A glycine in a short loop between two strands marked the binding site on the target, a DUF4367 domain-containing protein from Eubacteriales. An 84-residue helical minibinder lay against that loop, the adjoining strands and a neighbouring helix.

Target sequence: MVLMTTLSLPIALAQQGTAIGLPSPIFEATAEEAAKASGTFGAKLPEGAMDISYSYIKGKDRPVIFQVIFTWEEAKCSIRVFKGTQIEDLSGMFYPWAYDEEITIGVYPSHVMYNEGEVGVVIWYDEHNELVYNASIEGDVTLEKLMDLAIVNTK

Starting binder: NNMTVNEQLHYIYKRAGSIAVFKLSKLIQEEDITEGNAKEIIREFFEKNGYKYTEKDLDIATDYAAERAKAVKRQKREKRGEPQ

Predicted starting complex, target first:
Amino acid sequence: MVLMTTLSLPIALAQQGTAIGLPSPIFEATAEEAAKASGTFGAKLPEGAMDISYSYIKGKDRPVIFQVIFTWEEAKCSIRVFKGTQIEDLSGMFYPWAYDEEITIGVYPSHVMYNEGEVGVVIWYDEHNELVYNASIEGDVTLEKLMDLAIVNTK
Amino acid sequence: NNMTVNEQLHYIYKRAGSIAVFKLSKLIQEEDITEGNAKEIIREFFEKNGYKYTEKDLDIATDYAAERAKAVKRQKREKRGEPQ
Repeated sequence: MVLMTTLSLPIALAQQGTAIGLPSPIFEATAEEAAKASGTFGAKLPEGAMDISYSYIKGKDRPVIFQVIFTWEEAKCSIRVFKGTQIEDLSGMFYPWAYDEEITIGVYPSHVMYNEGEVGVVIWYDEHNELVYNASIEGDVTLEKLMDLAIVNTK
Repeated sequence: NNMTVNEQLHYIYKRAGSIAVFKLSKLIQEEDITEGNAKEIIREFFEKNGYKYTEKDLDIATDYAAERAKAVKRQKREKRGEPQ
């Protein structure tokens, strides 16, 4: 059994390395640095957001993505912003959605997808500025919370 | 009025919350809203959902719905590939 324990160590290191080696490199940054790197205005946060962390994501064949990760209403949230000309899902959330609705929020074509209490994403497209927004909630998600994240960022 | 669509959105949001905004967006997609029928459709929407409203609220939401209905119809034409 010692041999099995020894083999488990390389598997654990590979799992750790896999978690670190995400498909696209993520660079920790200030809000200003992430906005500049992505060519966006960043994002506004809801009142009560905590544990705020900014970054940007660089990948091949896609735009540089502004990212902010935060805790809000005891759920892990993120907002991603990137240059684009249509609704596009770069949230990294790949689920069969119980709720999946296309709507318009103000001037913005939008897409709301969620499994209540578990995970959700709202996407909206700012045609005027050619910016695409993906807001995600992992945890106690509701339609109201997703809509609040989107509306805080409309102007 | 002189409000932009996003200013109208924020007015409705502050008056009635984000669920009302969502339900209004669904209504605009599902109903054939025109400038001629928008006010009556929005009044019925407020009353059916139990939203209290002033005449100012009704006018702002009506203008918002009429303008958004035009955008929804344009987007439907563009998805079909029809030229403008």

Nothing here was measured: the structures were predicted, and the effect of each change was inferred from those predictions. All changes were made in the binder, and each variant was compared with the working design, the best one up to that point.

The first variant had glutamine in place of Leu9, which in binder helix 1 rested against the target's Ile105, Gly106 and Thr154. With glutamine, the binder was predicted to bind far less avidly. It could no longer be placed reliably on the target, probably because a polar amide suited this partly hydrophobic spot poorly. Leu9 stayed.

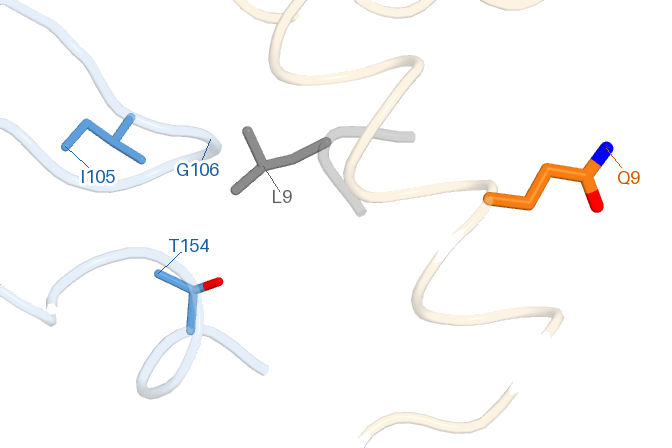
Glutamine (orange) in place of Leu9 (gray), overlaid on the earlier pose, with target Ile105, Gly106 and Thr154 in blue. Only one of the repeated predictions is pictured each time, with dashes for its possible hydrogen bonds; some don't hold up in repeat predictions, and the text doesn't count them.

Next came aspartate in place of Asn6, which hydrogen-bonded to the target's Tyr108 and the backbones of Val107 and Lys155. The change helped predicted binding greatly, and Asp6 entered the working design. Aspartate kept the bond to Tyr108, gave up the backbone bonds and lay against Lys155, whose positive charge offered one possible explanation.

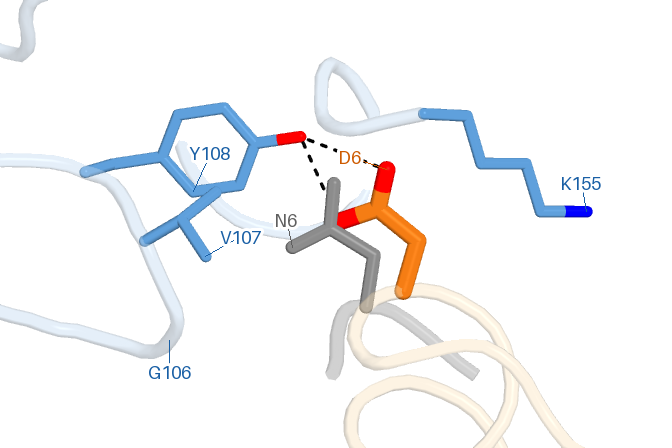
Aspartate in place of Asn6, with target Gly106, Val107, Tyr108 and Lys155.

Arginine was tried in place of Pro83, a loop residue without any lasting target contact. Predicted binding stayed put. Arginine found no partner either, as expected so far from the interface, and Pro83 remained.

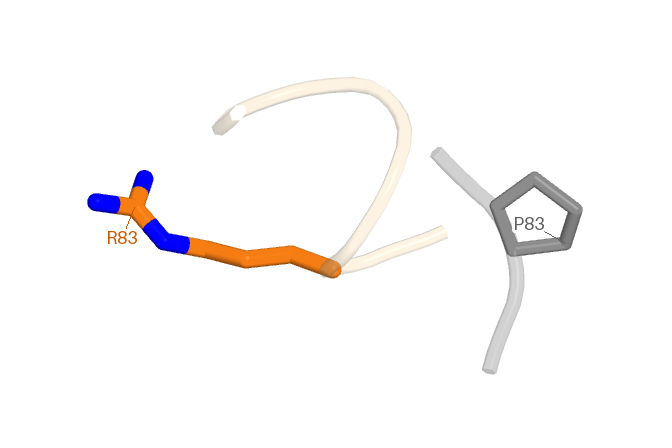
Arginine in place of Pro83, with the old binder overlaid on the new pose and no target residue near enough to draw.

Serine went in place of Gln29, a helix 2 residue that touched target Ile103 and hydrogen-bonded to the Thr104 backbone. As a result, predicted affinity fell sharply. Serine was apparently too short to reach the strand, and the binder's Asp6 also lost its hold on target Tyr108. Gln29 was kept.

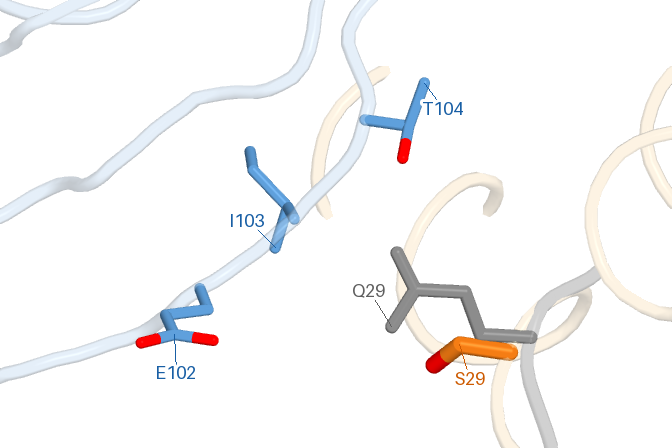
Serine in place of Gln29, with target Glu102, Ile103 and Thr104.

Another variant had serine in place of Arg68, which leaned from helix 4 onto target Gly106. Its computed affinity exceeded that of the working design, and Ser68 was carried forward. Serine hydrogen-bonded to the Gly106 backbone, while the binder's Ala71 met target Val107 and its Phe22 met target Tyr99. A smaller side chain may have let helix 4 settle closer to the loop.

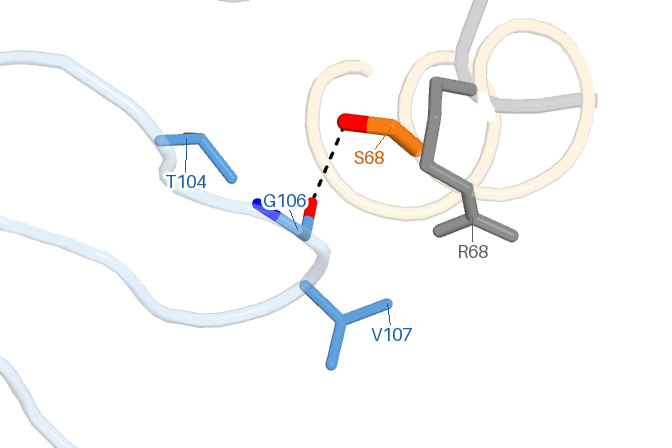
Serine in place of Arg68, with target Thr104, Gly106 and Val107.

Phenylalanine was put in place of Val21, a helix 2 residue touching target Ile151. The call on predicted binding: far worse. The ring reached target Ile105 and Met147 as well as Ile151, but the binder's Ser18 lost its hydrogen bonds to target Glu144 and Asp148. The added bulk probably levered that end of helix 2 out of position. Val21 stayed.

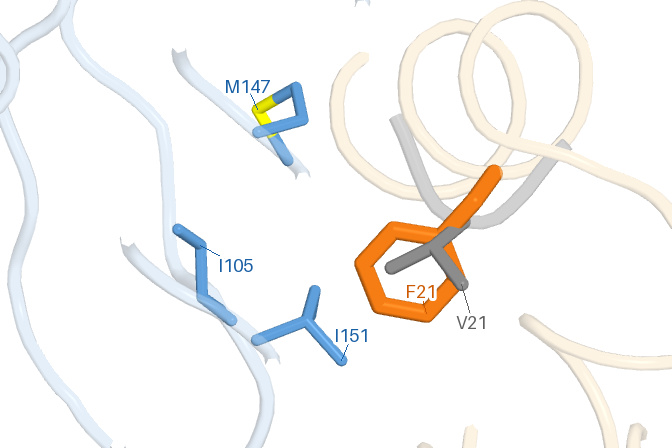
Phenylalanine in place of Val21, with target Ile105, Met147 and Ile151.

Isoleucine then went in place of the same Val21, beside target Ile151. With isoleucine, the binder was expected to bind much as before. The contact with Ile151 persisted, suggesting room for one extra carbon but no reward for it. Valine was retained.

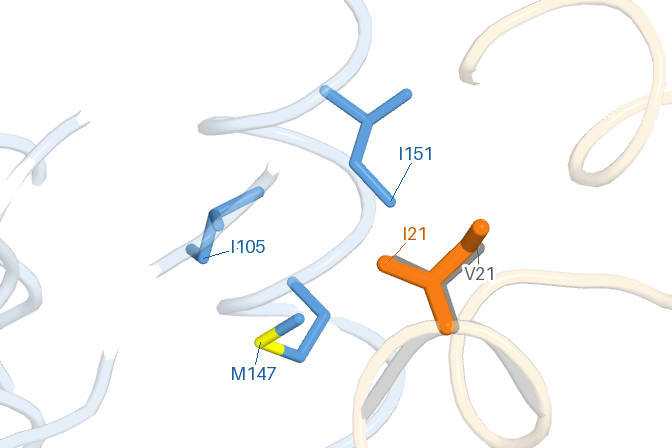
Isoleucine in place of Val21, with target Ile105, Met147 and Ile151.

Serine was tried in place of Asp6, the hydrogen-bond partner of target Tyr108. The change was neutral for modelled binding, and Asp6 stayed. Serine touched only target Lys155, so neither the negative charge nor the Tyr108 bond seemed essential. The earlier gain may have owed more to removing asparagine, though the contacts did not show why.

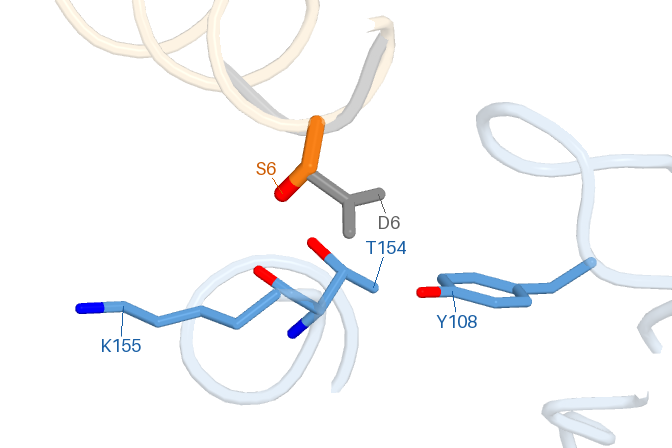
Serine in place of Asp6, with target Tyr108, Thr154 and Lys155.

In helix 4, arginine went in place of Lys79, which formed a salt bridge with target Glu102. Predicted binding barely moved. Arginine made the same bridge, so either positive side chain appeared to serve, and Lys79 remained.

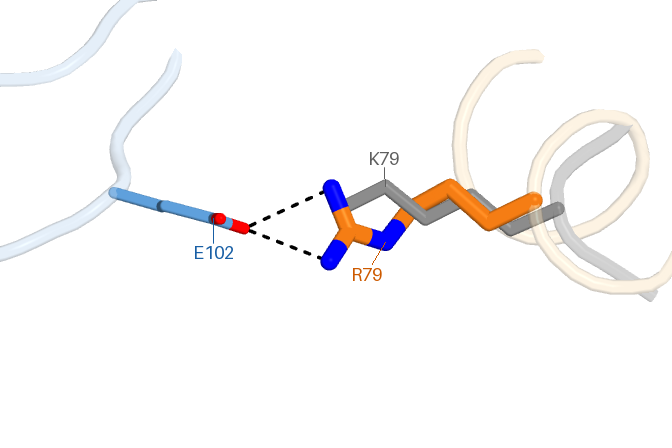
Arginine in place of Lys79, with target Glu102.

The next variant had arginine in place of Gln75, which touched target Pro109 and hydrogen-bonded to Thr104 and the Val107 backbone. Computed affinity held. Arginine kept the Val107 and Pro109 contacts but not the Thr104 bond, and the binder's Lys79 lost its salt bridge. Neither lost interaction looked decisive. Gln75 was kept.

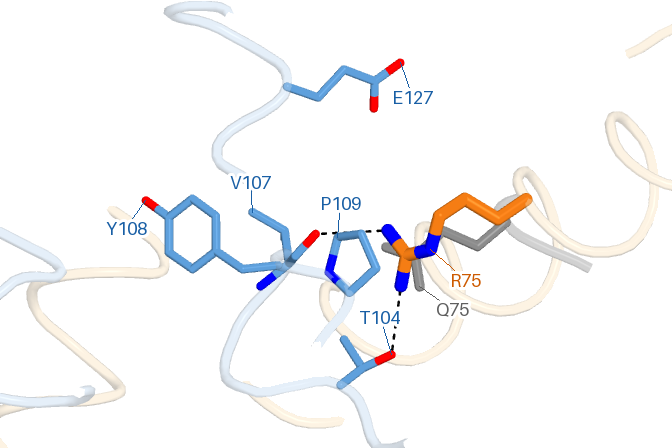
Arginine in place of Gln75, with target Thr104, Val107, Tyr108, Pro109 and Glu127.

Proline was put in place of Lys26, the helix 2 residue salt-bridged to target Glu101. The predicted affinity trailed that of the working design by a wide margin. Proline made no lasting contact, the binder shifted on the target, and its Leu9, Tyr13 and Ser18 lost contacts. Lacking a backbone amide hydrogen, proline probably disturbed the helix, an effect that could not be separated from the loss of the bridge. Lys26 stayed.

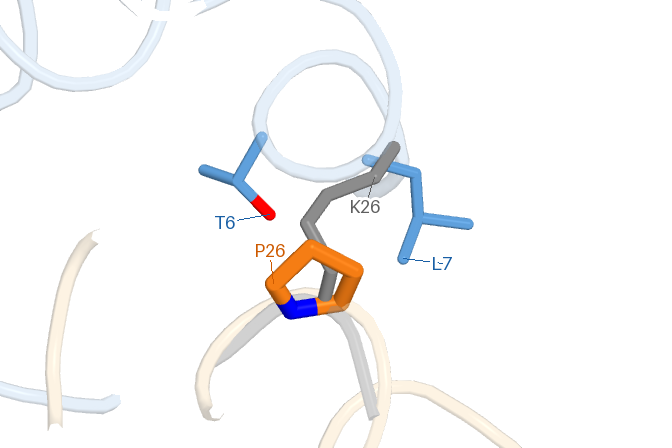
Proline in place of Lys26, with the old binder overlaid on the new pose and target Thr6 and Leu7 drawn.

Phenylalanine went in place of Ser25, which hydrogen-bonded to the target's Thr104 backbone. The call on modelled binding: much worse. The ring traded that bond for contacts with target Ile105 and Met147, while the binder's Leu9 came away from target Ile105 and Thr154. It seemed to crowd out existing packing, and Ser25 remained.

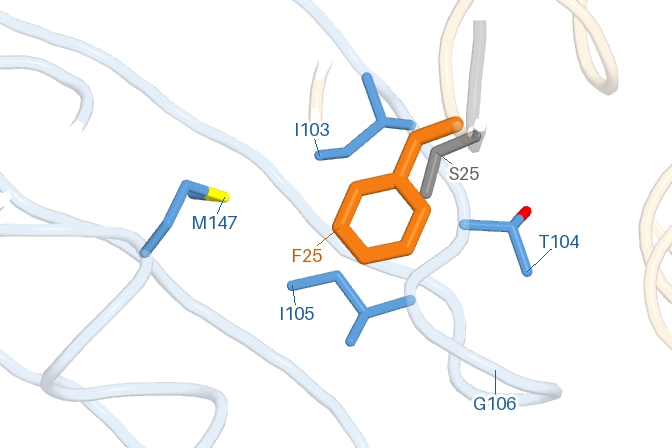
Phenylalanine in place of Ser25, with target Ile103 to Gly106 and Met147.

In helix 1, asparagine was tried in place of His10, which touched target Ile151 and Lys155 and hydrogen-bonded to Thr154 and the Ile151 backbone. With asparagine, the binder was predicted to bind about as avidly as before. The new side chain only grazed those residues, implying that histidine contributed less than its contacts suggested. The change was not adopted.

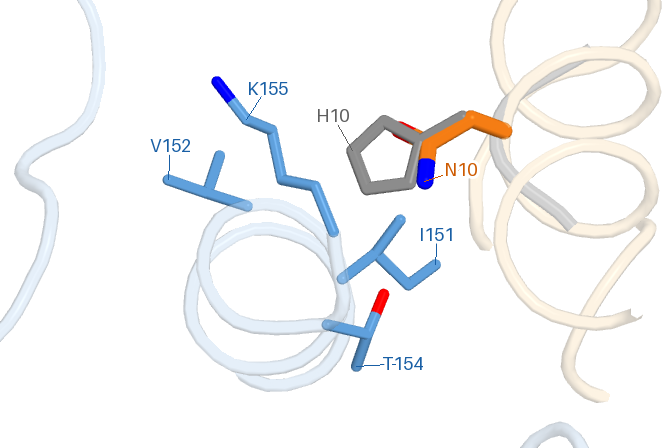
Asparagine in place of His10, with target Ile151, Val152, Thr154 and Lys155.

Methionine was put in place of Ser18, which lay against target Met147 and hydrogen-bonded to Asp148 and the Glu144 backbone. The change hurt predicted binding. Methionine touched target Met147 and Ile151 but made neither bond, and the binder's Phe22 and Val21 lost their respective contacts with those two residues. A small hydroxyl probably fitted better than a long nonpolar chain, and Ser18 stayed.

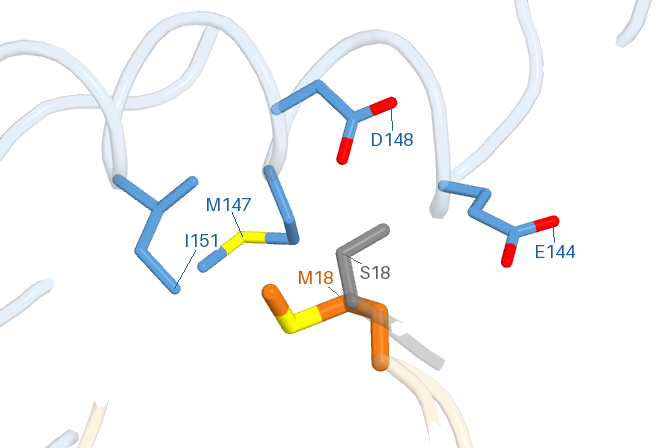
Methionine in place of Ser18, with target Glu144, Met147, Asp148 and Ile151.

Glutamate was then tried in place of Ser25, the partner of the target's Thr104 backbone. Predicted binding went down. Glutamate lay along target Thr104 and Ile105 and bonded to the Gly106 backbone, while the binder's Leu9 again lost target Ile105. As with phenylalanine, size was the likely problem. Serine was kept.

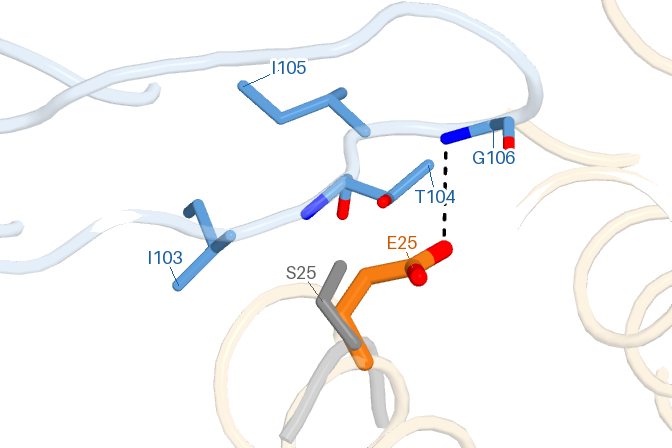
Glutamate in place of Ser25, with target Ile103, Thr104, Ile105 and Gly106.

In helix 4, histidine went in place of Arg74, which formed a salt bridge with target Glu127. Modelled affinity held steady. Histidine scarcely reached Glu127, so the bridge was probably worth little. Arg74 remained.

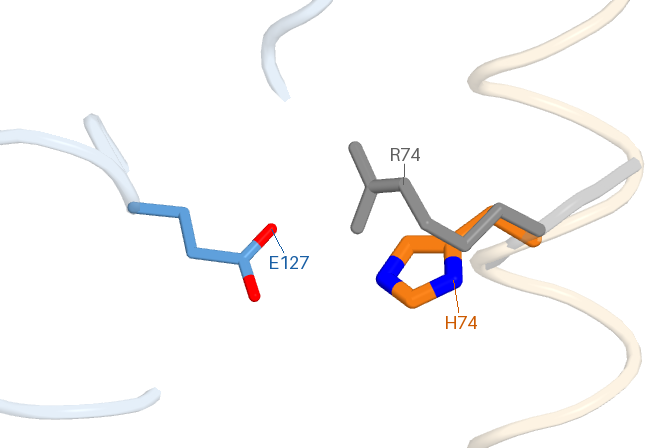
Histidine in place of Arg74, with target Glu127.

Arginine was put in place of Glu78, whose negative charge sat close to that of target Glu127. The predicted affinity roughly equalled that of the working design. Arginine turned the like-charge pairing into a salt bridge, but water may have screened charges at this spot. Glu78 stayed.

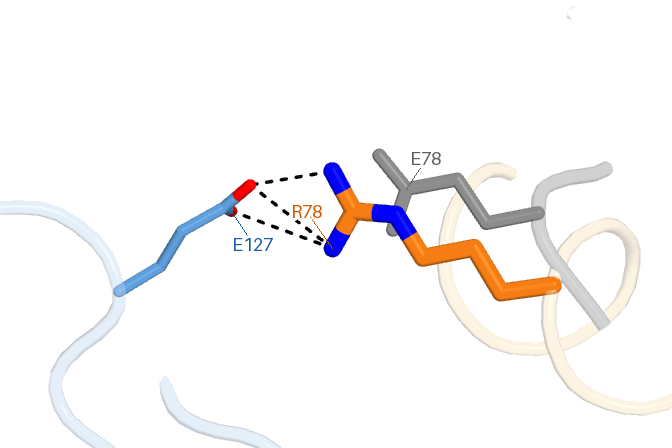
Arginine in place of Glu78, with target Glu127.

The best design overall carried aspartate in place of Asn6 and serine in place of Arg68. Its interface was modelled with confidence, and its predicted binding was far better than that of the starting binder.

Final binder: NNMTVDEQLHYIYKRAGSIAVFKLSKLIQEEDITEGNAKEIIREFFEKNGYKYTEKDLDIATDYAAESAKAVKRQKREKRGEPQ

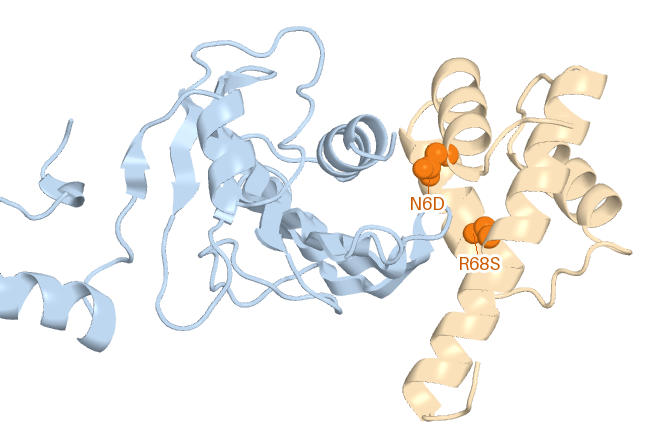
The final complex, with the target in pale blue, the binder in pale orange and its changed side chains, Asp6 and Ser68, as orange spheres.

The predictions favored a binder that covered the target's Ile103, Ile105, Met147 and Ile151 with closely fitting nonpolar side chains: leucine at 9, valine or isoleucine at 21, and the phenylalanine at 22, which was never varied. Around these they favored small hydrogen-bonding serines at binder positions 18, 25 and 68, a glutamine at 29 long enough to reach the target's strand, and a helix-compatible lysine at 26 facing target Glu101. Aspartate or serine served at 6, in preference to asparagine. Binder positions 10, 74, 75, 78, 79 and 83 tolerated the changes tried, and adjusting salt bridges from helix 4 gained nothing. The changes to avoid were a polar side chain at 9, a short one at 29, proline within helix 2, and bulk at 18, 21 or 25, where new contacts came at the expense of existing ones.